# Changing a helical minibinder against a DUF2288 protein

The target, a DUF2288 domain-containing protein from Gammaproteobacteria: MSVLDDPNLDLESRLNGQTGRIGWHELERYYARGVVRQVAKGLDLIAVGKAIIDNDQTQVEAWINNEQLRVPEDDQALAWHERNAELWALVIAPWVLVQEA

The starting binder, 66 residues long: MSSRYRFVFRRAMERLRGLSAEIAEEAGGDQRIFLELADAALDRVEEELRREYGEEWVEEFRRYPF

A model of the two together, with the target as the first chain:
């Protein structure tokens, strides 16, 4: 906690409140639309959301190049469909960031 | 992507990102409602692109990176 206001804390708090668990069947229409992005399990979902909102292109490109931020392949989506996988989801319009629990 | 698209698409994406807080408030903490509202906002932006620039621009917008 800081006596001085920290804008990063306000954004982080908002993004945390926008994060929740959703089953894959409810996300499939967005995947079909091409707006779902998978975040690697070791990466902080909120940090990724902050970087996108801040338009930090260097960081986002680095994650894409390391395949830590990627479009799920159809085989992955099928596996999630078969078990109705429950994923962490953070919506940053138009993107839906998802991460396995 | 051609530079002719970049300026328009950057503004469209900034508009969508700017709507996120309003959409989150309207959803009242229900993430599924948030998803529907975000999808509707994307539909509206794509329809505007189609009306003003044509279907080619909508198809290019769908390939626009972050």
């Amino acid at each position: 906690m800081s006596v001085l206001d920290d804008p990063n804390l306000d954004l982080e708090s908002r993004l945390n409140g926008q994060t929740g668990r959703i089953g894959w069947h409810e996300l499939e229409r967005y995947y079909a639309r091409g707006v779902v992005r998978q975040v690697a399990k070791g990466l902080d979902l909120i940090a990724v959301g902050k970087a996108i909102i801040d338009n930090d292109q260097t960081q986002v490109e680095a994650w894409i190049n390391n395949e830590q931020l990627r479009v799920p392949e159809d085989d992955q989506a099928l596996a999630w469909h078969e078990r109705n996988a429950e994923l962490w989801a953070l919506v940053i319009a138009p993107w839906v960031l998802v991460q396995e629990a | 992507m051609s530079s002719r698209y970049r300026f328009v698409f950057r503004r469209a994406m900034e508009r969508l990102r700017g709507l996120s807080a309003e959409i989150a408030e309207e959803a009242g903490g229900d993430q599924r409602i948030f998803l529907e509202l975000a999808d509707a906002a994307l539909d509206r932006v794509e329809e505007e692109l189609r009306r003003e620039y044509g279907e080619e621009w909508v198809e290019e917008f769908r390939r626009y990176p972050f």

The site centred on a target strand and turn running from A89 to V96, flanked by Q18 and a helix carrying E26, R29, Y30 and R33. The binder's first helix lay against the turn, its second crossed the strand and helix, and its tail reached target R37 and W95.

All structures and binding outcomes here were computed, and none was measured. Each mutant was made from the incumbent, the best design so far, and compared with it.

## L16N, R17Y and E46W

The first mutant combined L16N, R17Y and E46W. Predicted binding was essentially unaffected, and the starting design stayed. Binder L16 had rested on target P94, R17 had grazed I52 and A93, and E46 had formed a salt bridge with R33. The mutant could not be placed reliably, so the tie says little about whether those contacts were dispensable.

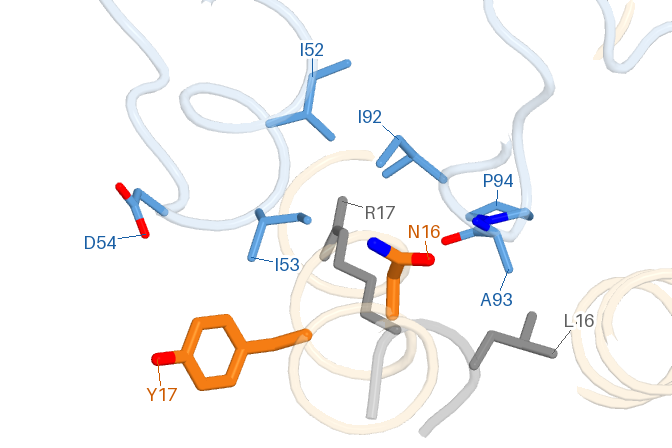
L16N and R17Y near target I52, A93 and P94, with old side chains gray, new ones orange and target residues blue. Each close-up shows one of several predicted models, with close polar atoms joined by dashes; a bond that most other predictions lack is treated as absent in the text.

## Q31K, A38M and D39A

Q31K, A38M and D39A probably impaired binding, going by the prediction. Binder Q31 had hydrogen-bonded to the target backbone at Q18 and A89, A38 had sat against A93, and D39 had paired with R29 and R33. Lost polar partners or crowding at 38 could have been responsible, but the mutant's position was too uncertain to tell.

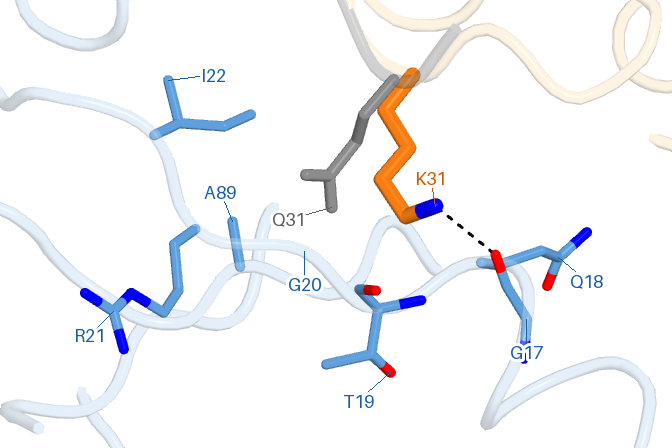
Q31K beside target Q18, G20, I22 and A89.

## E22V, F34L and D39N

Under E22V, F34L and D39N, the modelled interface became stronger, and this mutant became the incumbent. Binder position 22 had no steady target contact either way, and L34 covered target Q18 and V91 as phenylalanine had. N39 stayed against Y30 and replaced the salt bridges to R29 and R33 with a hydrogen bond to R33. Binder R17 also gained contact with target N55. This mutant alone could not apportion the credit.

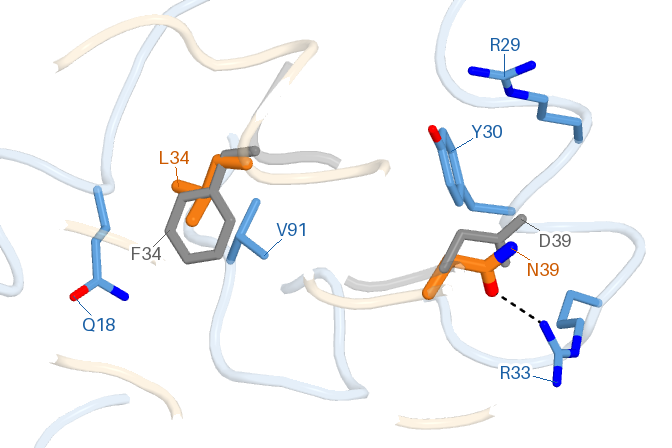
D39N and F34L with target Q18, R29, Y30, R33 and V91.

## S20Y

Once S20Y was introduced, the binder was predicted to bind far more loosely. The serine, on the first helix, had only brushed target Q18, I92 and A93. No dependable complex emerged with tyrosine, and I suspect the ring did not fit. A residue with slight contacts can still occupy a tight space.

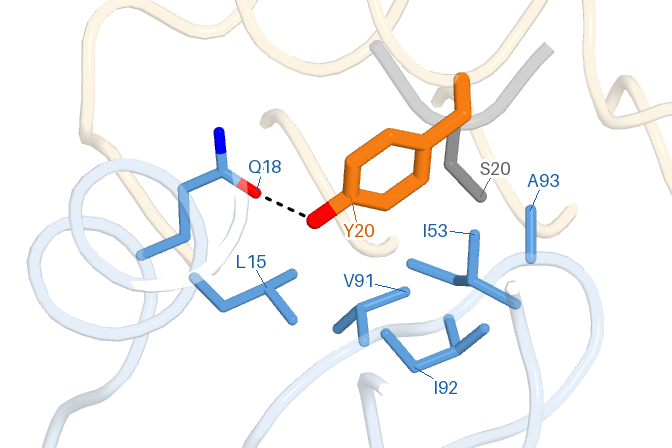
S20Y among target Q18, I92 and A93.

## N39D

Here the reversion N39D was examined. Computed binding was diminished by it. Aspartate kept the contact with target Y30 and restored a salt bridge to R33, while binder A24 lost contact with target Q18. This isolated a benefit of asparagine, which stayed. Perhaps a neutral amide was cheaper to tuck beside Y30 than a charge, which gives up favorable contact with water.

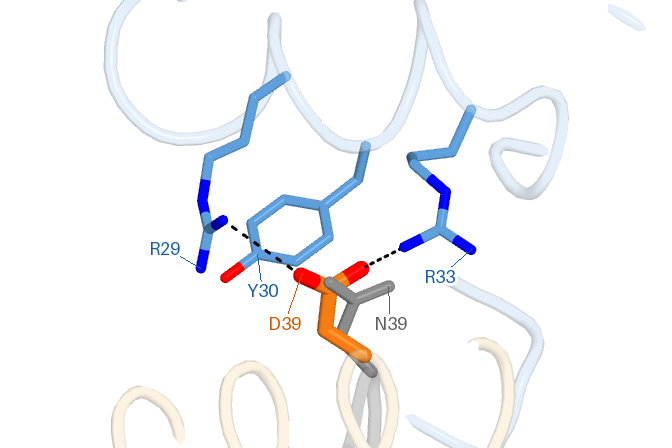
N39D next to target R29, Y30 and R33.

## D43E

D43E probably weakened binding, according to the model. Both acids formed a salt bridge from the second helix to target R33, so the contacts did not explain the drop. Glutamate's extra flexibility may have made the same pairing more costly.

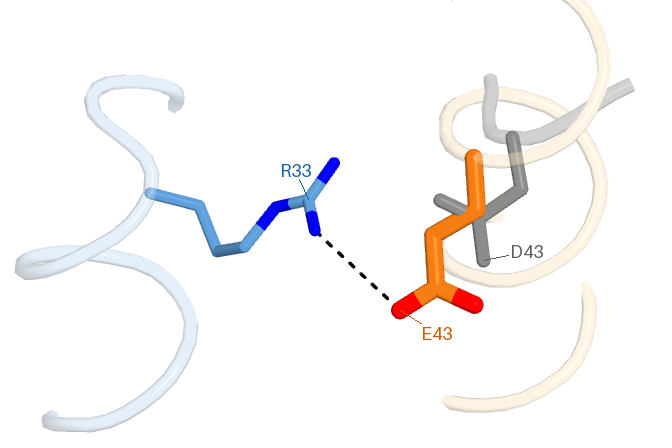
D43E and target R33.

## E46R

Under E46R, the predicted interface became weaker. A salt bridge to target R33 gave way to two positive charges close together, and binder L42 lost its contact with that arginine. Binder F9 and F61 picked up target W95, and P65 reached I64, but these gains apparently did not offset the repulsion.

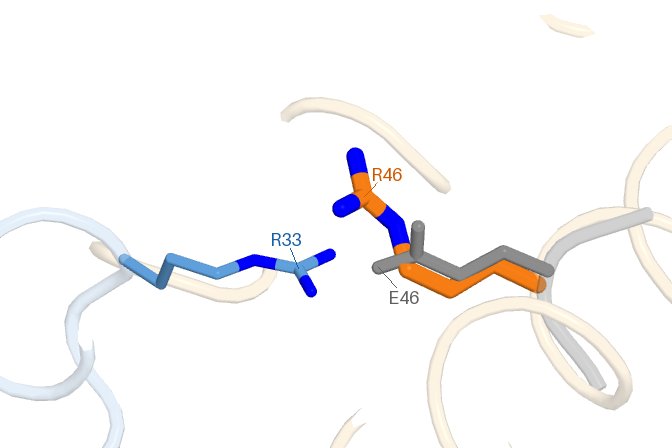
E46R and target R33.

## R17S, E36L and A38K

With R17S, E36L and A38K in place, the binder was expected to hold the target much more loosely. Binder R17 had lain against target I53 and N55, E36 had paired with R29, and A38 had touched A93. The new arrangement was unresolved. Shortening 17, removing an acid and putting a long cation by a nonpolar patch were all plausible costs.

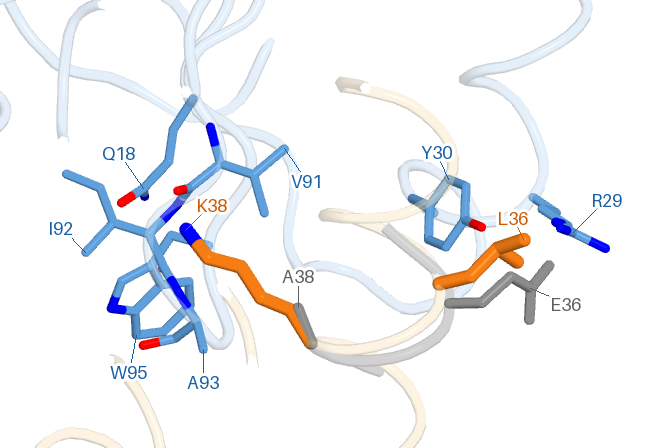
A38K and E36L, laid onto the earlier design's pose, near target R29, Y30, V91 and A93.

## L16A, S20Q and L42I

This mutant carried L16A, S20Q and L42I. Predicted binding was greatly diminished, with no trustworthy placement. Binder L16 and L42 had both touched target P94, and L42 also met R33. Trimming one leucine and altering the other's branching may have loosened that grip, while glutamine again enlarged position 20.

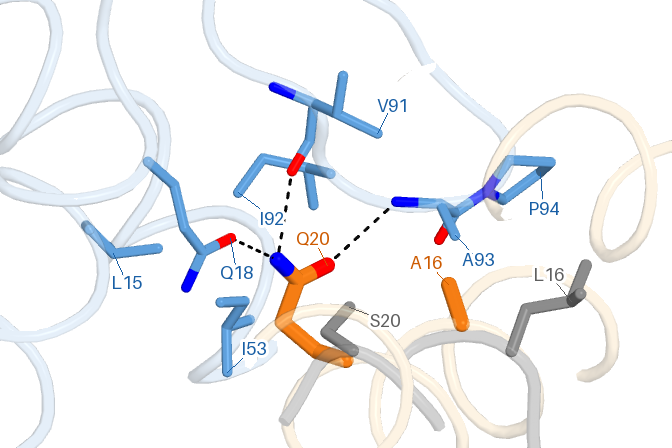
S20Q and L16A beside target Q18, I92, A93 and P94.

## P65R

P65R probably reduced binding, as modelled. The proline in the binder's tail had only skimmed target R37 and W95. Arginine lay against W95 and hydrogen-bonded to the backbone of R33, so the contacts alone looked improved. Bringing a positive charge toward target R33 and R37 may have cost more than they returned.

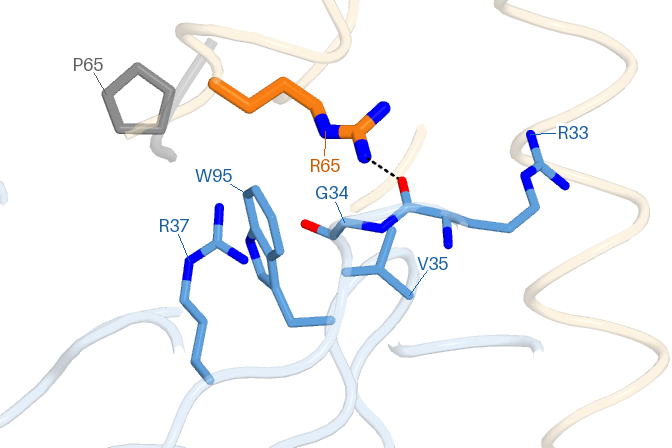
P65R among target R33, R37 and W95.

## M13G, Q31D and L34I

Under M13G, Q31D and L34I, the computed interface became much weaker, and the binder's placement was uncertain. Binder M13 had covered target P94 and W95, Q31 had met G20 and the A89 backbone, and L34 had touched Q18 and V91. Glycine removes a nonpolar side chain and tends to destabilize helices, and aspartate cannot donate hydrogen bonds as glutamine does. Any of the changes could have contributed.

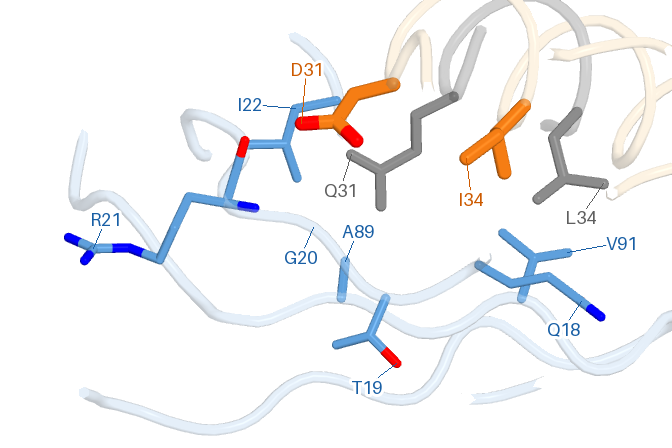
Q31D and L34I near target Q18, G20, A89 and V91.

## L34N, A38Q and Y64F

Once L34N, A38Q and Y64F were introduced, the binder was predicted to bind about as before, and the incumbent stayed. N34 only grazed target V91, while Q38 touched V91 in place of A93, possibly compensating. Binder position 64 remained marginal, near target W95. Binder R17 traded target N55 for a hydrogen bond to the A93 backbone, and L35 and E36 gained backbone hydrogen bonds to Y30. In this setting, position 38 tolerated more than alanine.

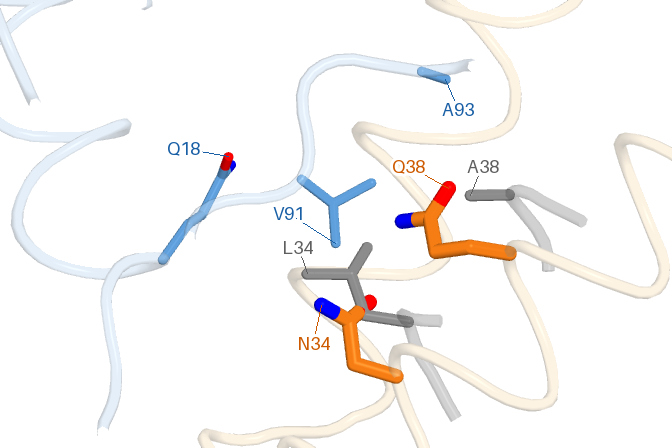
A38Q and L34N with target Q18, V91 and A93.

## F66P

Here F66P was examined. Predicted binding was greatly enhanced, and the change was carried forward. The terminal phenylalanine had touched target R37, I52, V60, I64, L69 and W95, whereas proline kept only R37, I52 and W95. A smaller footprint does not explain the gain. Proline may have stiffened the tail, or spared the target from accommodating a bulky ring.

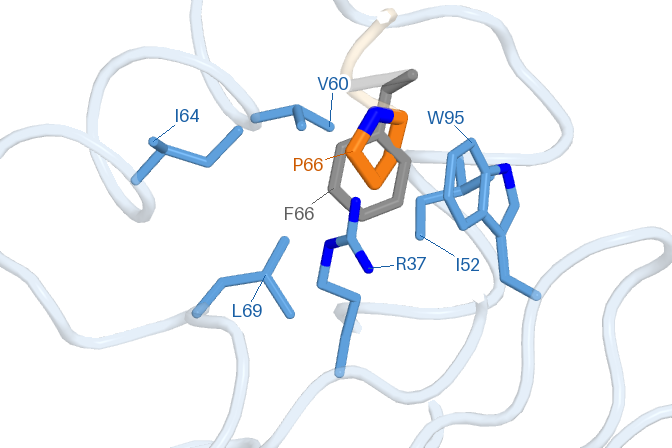
F66P among target R37, I52, V60, I64, L69 and W95.

## Q31R, R32Y and E46K

Q31R, R32Y and E46K probably impaired binding, on the model's reading. Binder R31 hydrogen-bonded to the target backbone at R21 instead of A89. Y32 lay against target I22 and E26 but lost the salt bridge to E26, and K46 put a positive charge beside R33, echoing E46R. Binder F61 gained contacts, while R17 and A24 lost some. The two forfeited salt bridges were plausible causes, though neither was isolated here.

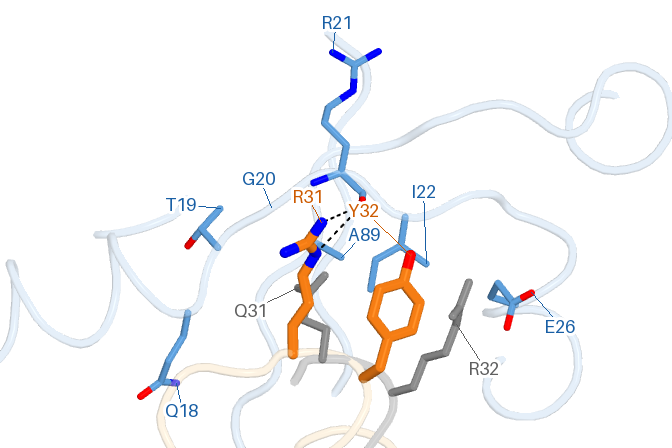
Q31R and R32Y near target G20, R21, I22, E26 and A89.

## R10T, E36D and A38W

Under R10T, E36D and A38W, the modelled interface became far weaker, without a well-defined complex. Binder R10 had been only loosely near target Q57, and E36 near R29 and Y30. A38 had sat directly against target A93, making tryptophan my main suspect: its rigid rings need far more room than the glutamine tolerated earlier.

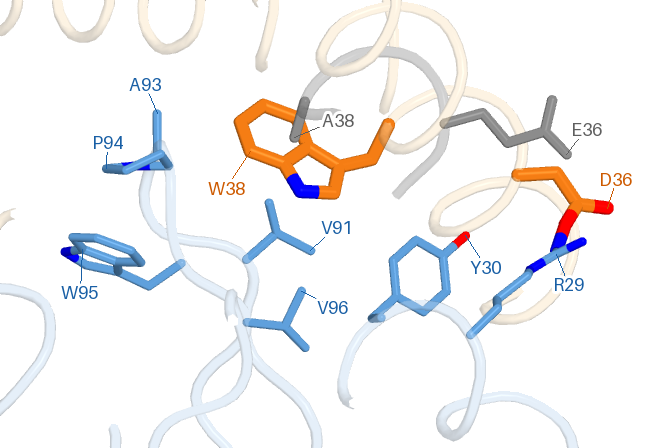
A38W and E36D with target R29, Y30, V91, A93 and P94.

## Q31V, L34A and N39L

With Q31V, L34A and N39L, the binder was expected to bind much as before, so none was kept. V31 touched target G20 and A89 without the hydrogen bond, A34 kept V91 but lost Q18, and L39 lay against Y30 and R33. Binder E36 gained a hydrogen bond to target Y30. Nonpolar contact seemed able to substitute for hydrogen bonds at 31 and 39.

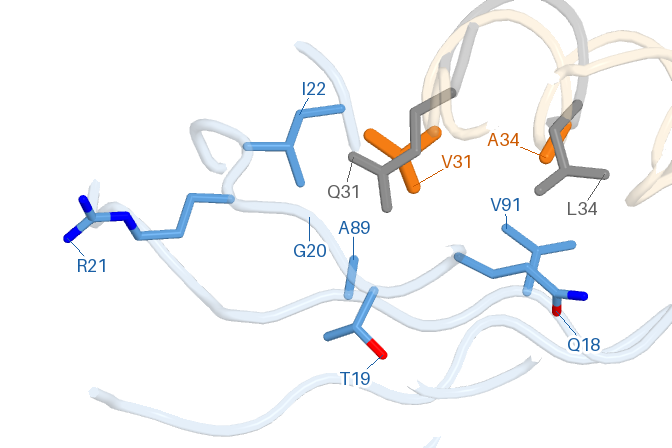
Q31V and L34A beside target Q18, G20, A89 and V91.

## L34P

This mutant carried L34P alone. Computed binding was sharply diminished, and no reliable placement was found. Leucine had touched target Q18 and V91, but asparagine and alanine had been tolerated in combinations, so lost bulk was an unlikely explanation. Proline lacks the backbone hydrogen a helix needs and probably distorted the binder's second helix.

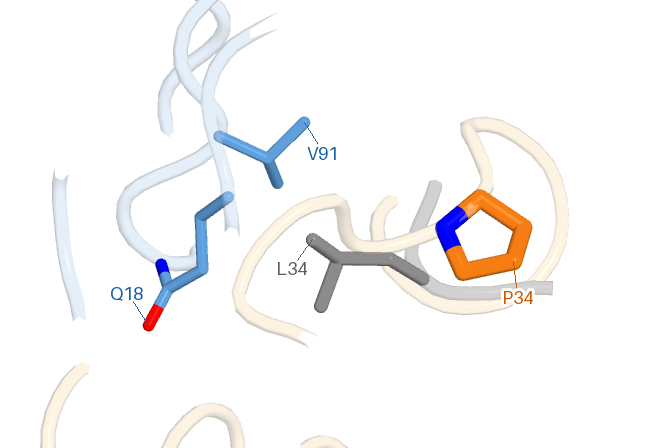
L34P, laid onto the earlier design's pose, near target Q18 and V91.

## L16Y, A21P and L35A

L16Y, A21P and L35A probably harmed binding severely, by the prediction. Binder L16 had rested on target P94, A21 had brushed R14, and L35 had nestled among L27, Y30, V91 and V96. With the complex unresolved, a bulky ring at 16, a proline within the first helix and a cavity at 35 were all candidates.

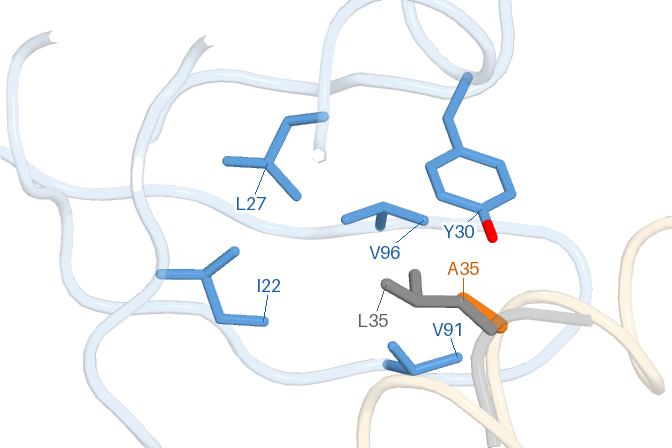
L35A among target L27, Y30, V91 and V96.

## L34A, L35A and P65M

Under L34A, L35A and P65M, the predicted interface became stronger, and all three were kept. A34 retained only target V91 and A35 only Y30, while M65 settled against W95. Binder E36 and P66 gained backbone hydrogen bonds to target Y30 and R37, respectively. Q31 lost its bond to target A89, P66 left I52, and binder R62 no longer crowded target R33.

Smaller side chains may have let the helix reseat, and methionine offered W95 an uncharged partner, but no change was isolated. L35A was evidently tolerable here, which shifted suspicion for the previous result toward L16Y and A21P.

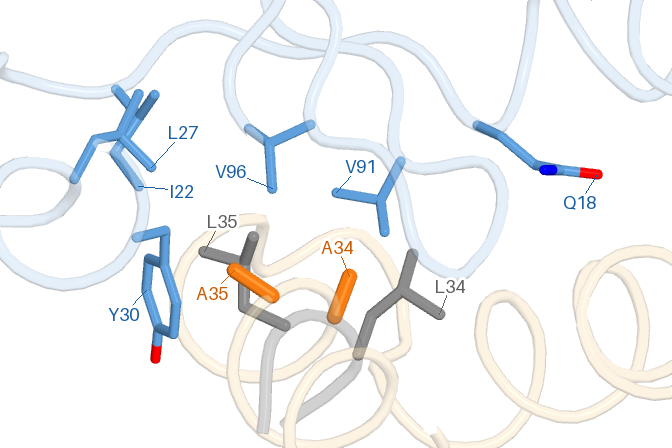
L35A and L34A with target Q18, L27, Y30, V91 and V96.

## The resulting design

That mutant was the best overall, with a confidently modelled interface and far better predicted binding than the start. It carried E22V, F34A, L35A, D39N, P65M and F66P.

Its sequence: MSSRYRFVFRRAMERLRGLSAVIAEEAGGDQRIAAELANAALDRVEEELRREYGEEWVEEFRRYMP

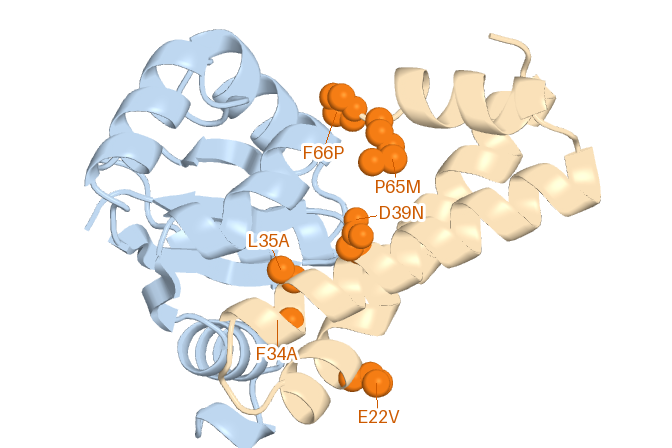
The whole final complex, with the target pale blue, the binder pale orange and side chains that differ from the start as orange spheres.

## What this target wants from a binder

The predictions favored nonpolar cover for the target's A93–W95 turn, supplied by binder M13, L16, A38 and L42, although these were only varied in combinations. Binder position 20 did best with serine, which finally hydrogen-bonded to the A93 backbone. Alanines sufficed at 34 and 35, against target V91 and Y30. Binder Q31 met target Q18, G20, I22 and A89, though valine was tolerated in one combination.

Around target R33, the models favored aspartate at binder 43, glutamate at 46 and a neutral residue at 39, where asparagine beat aspartate. Binder E36 paired with nearby target R29. In the tail, proline at 66 gave the clearest single gain, and methionine at 65 accompanied it against target W95.

The predictions argued against positive charges at binder 46 and 65, large rings at 20 and probably 38, and proline within the contacting helices. Extra contacts or an added salt bridge did not by themselves improve predicted binding.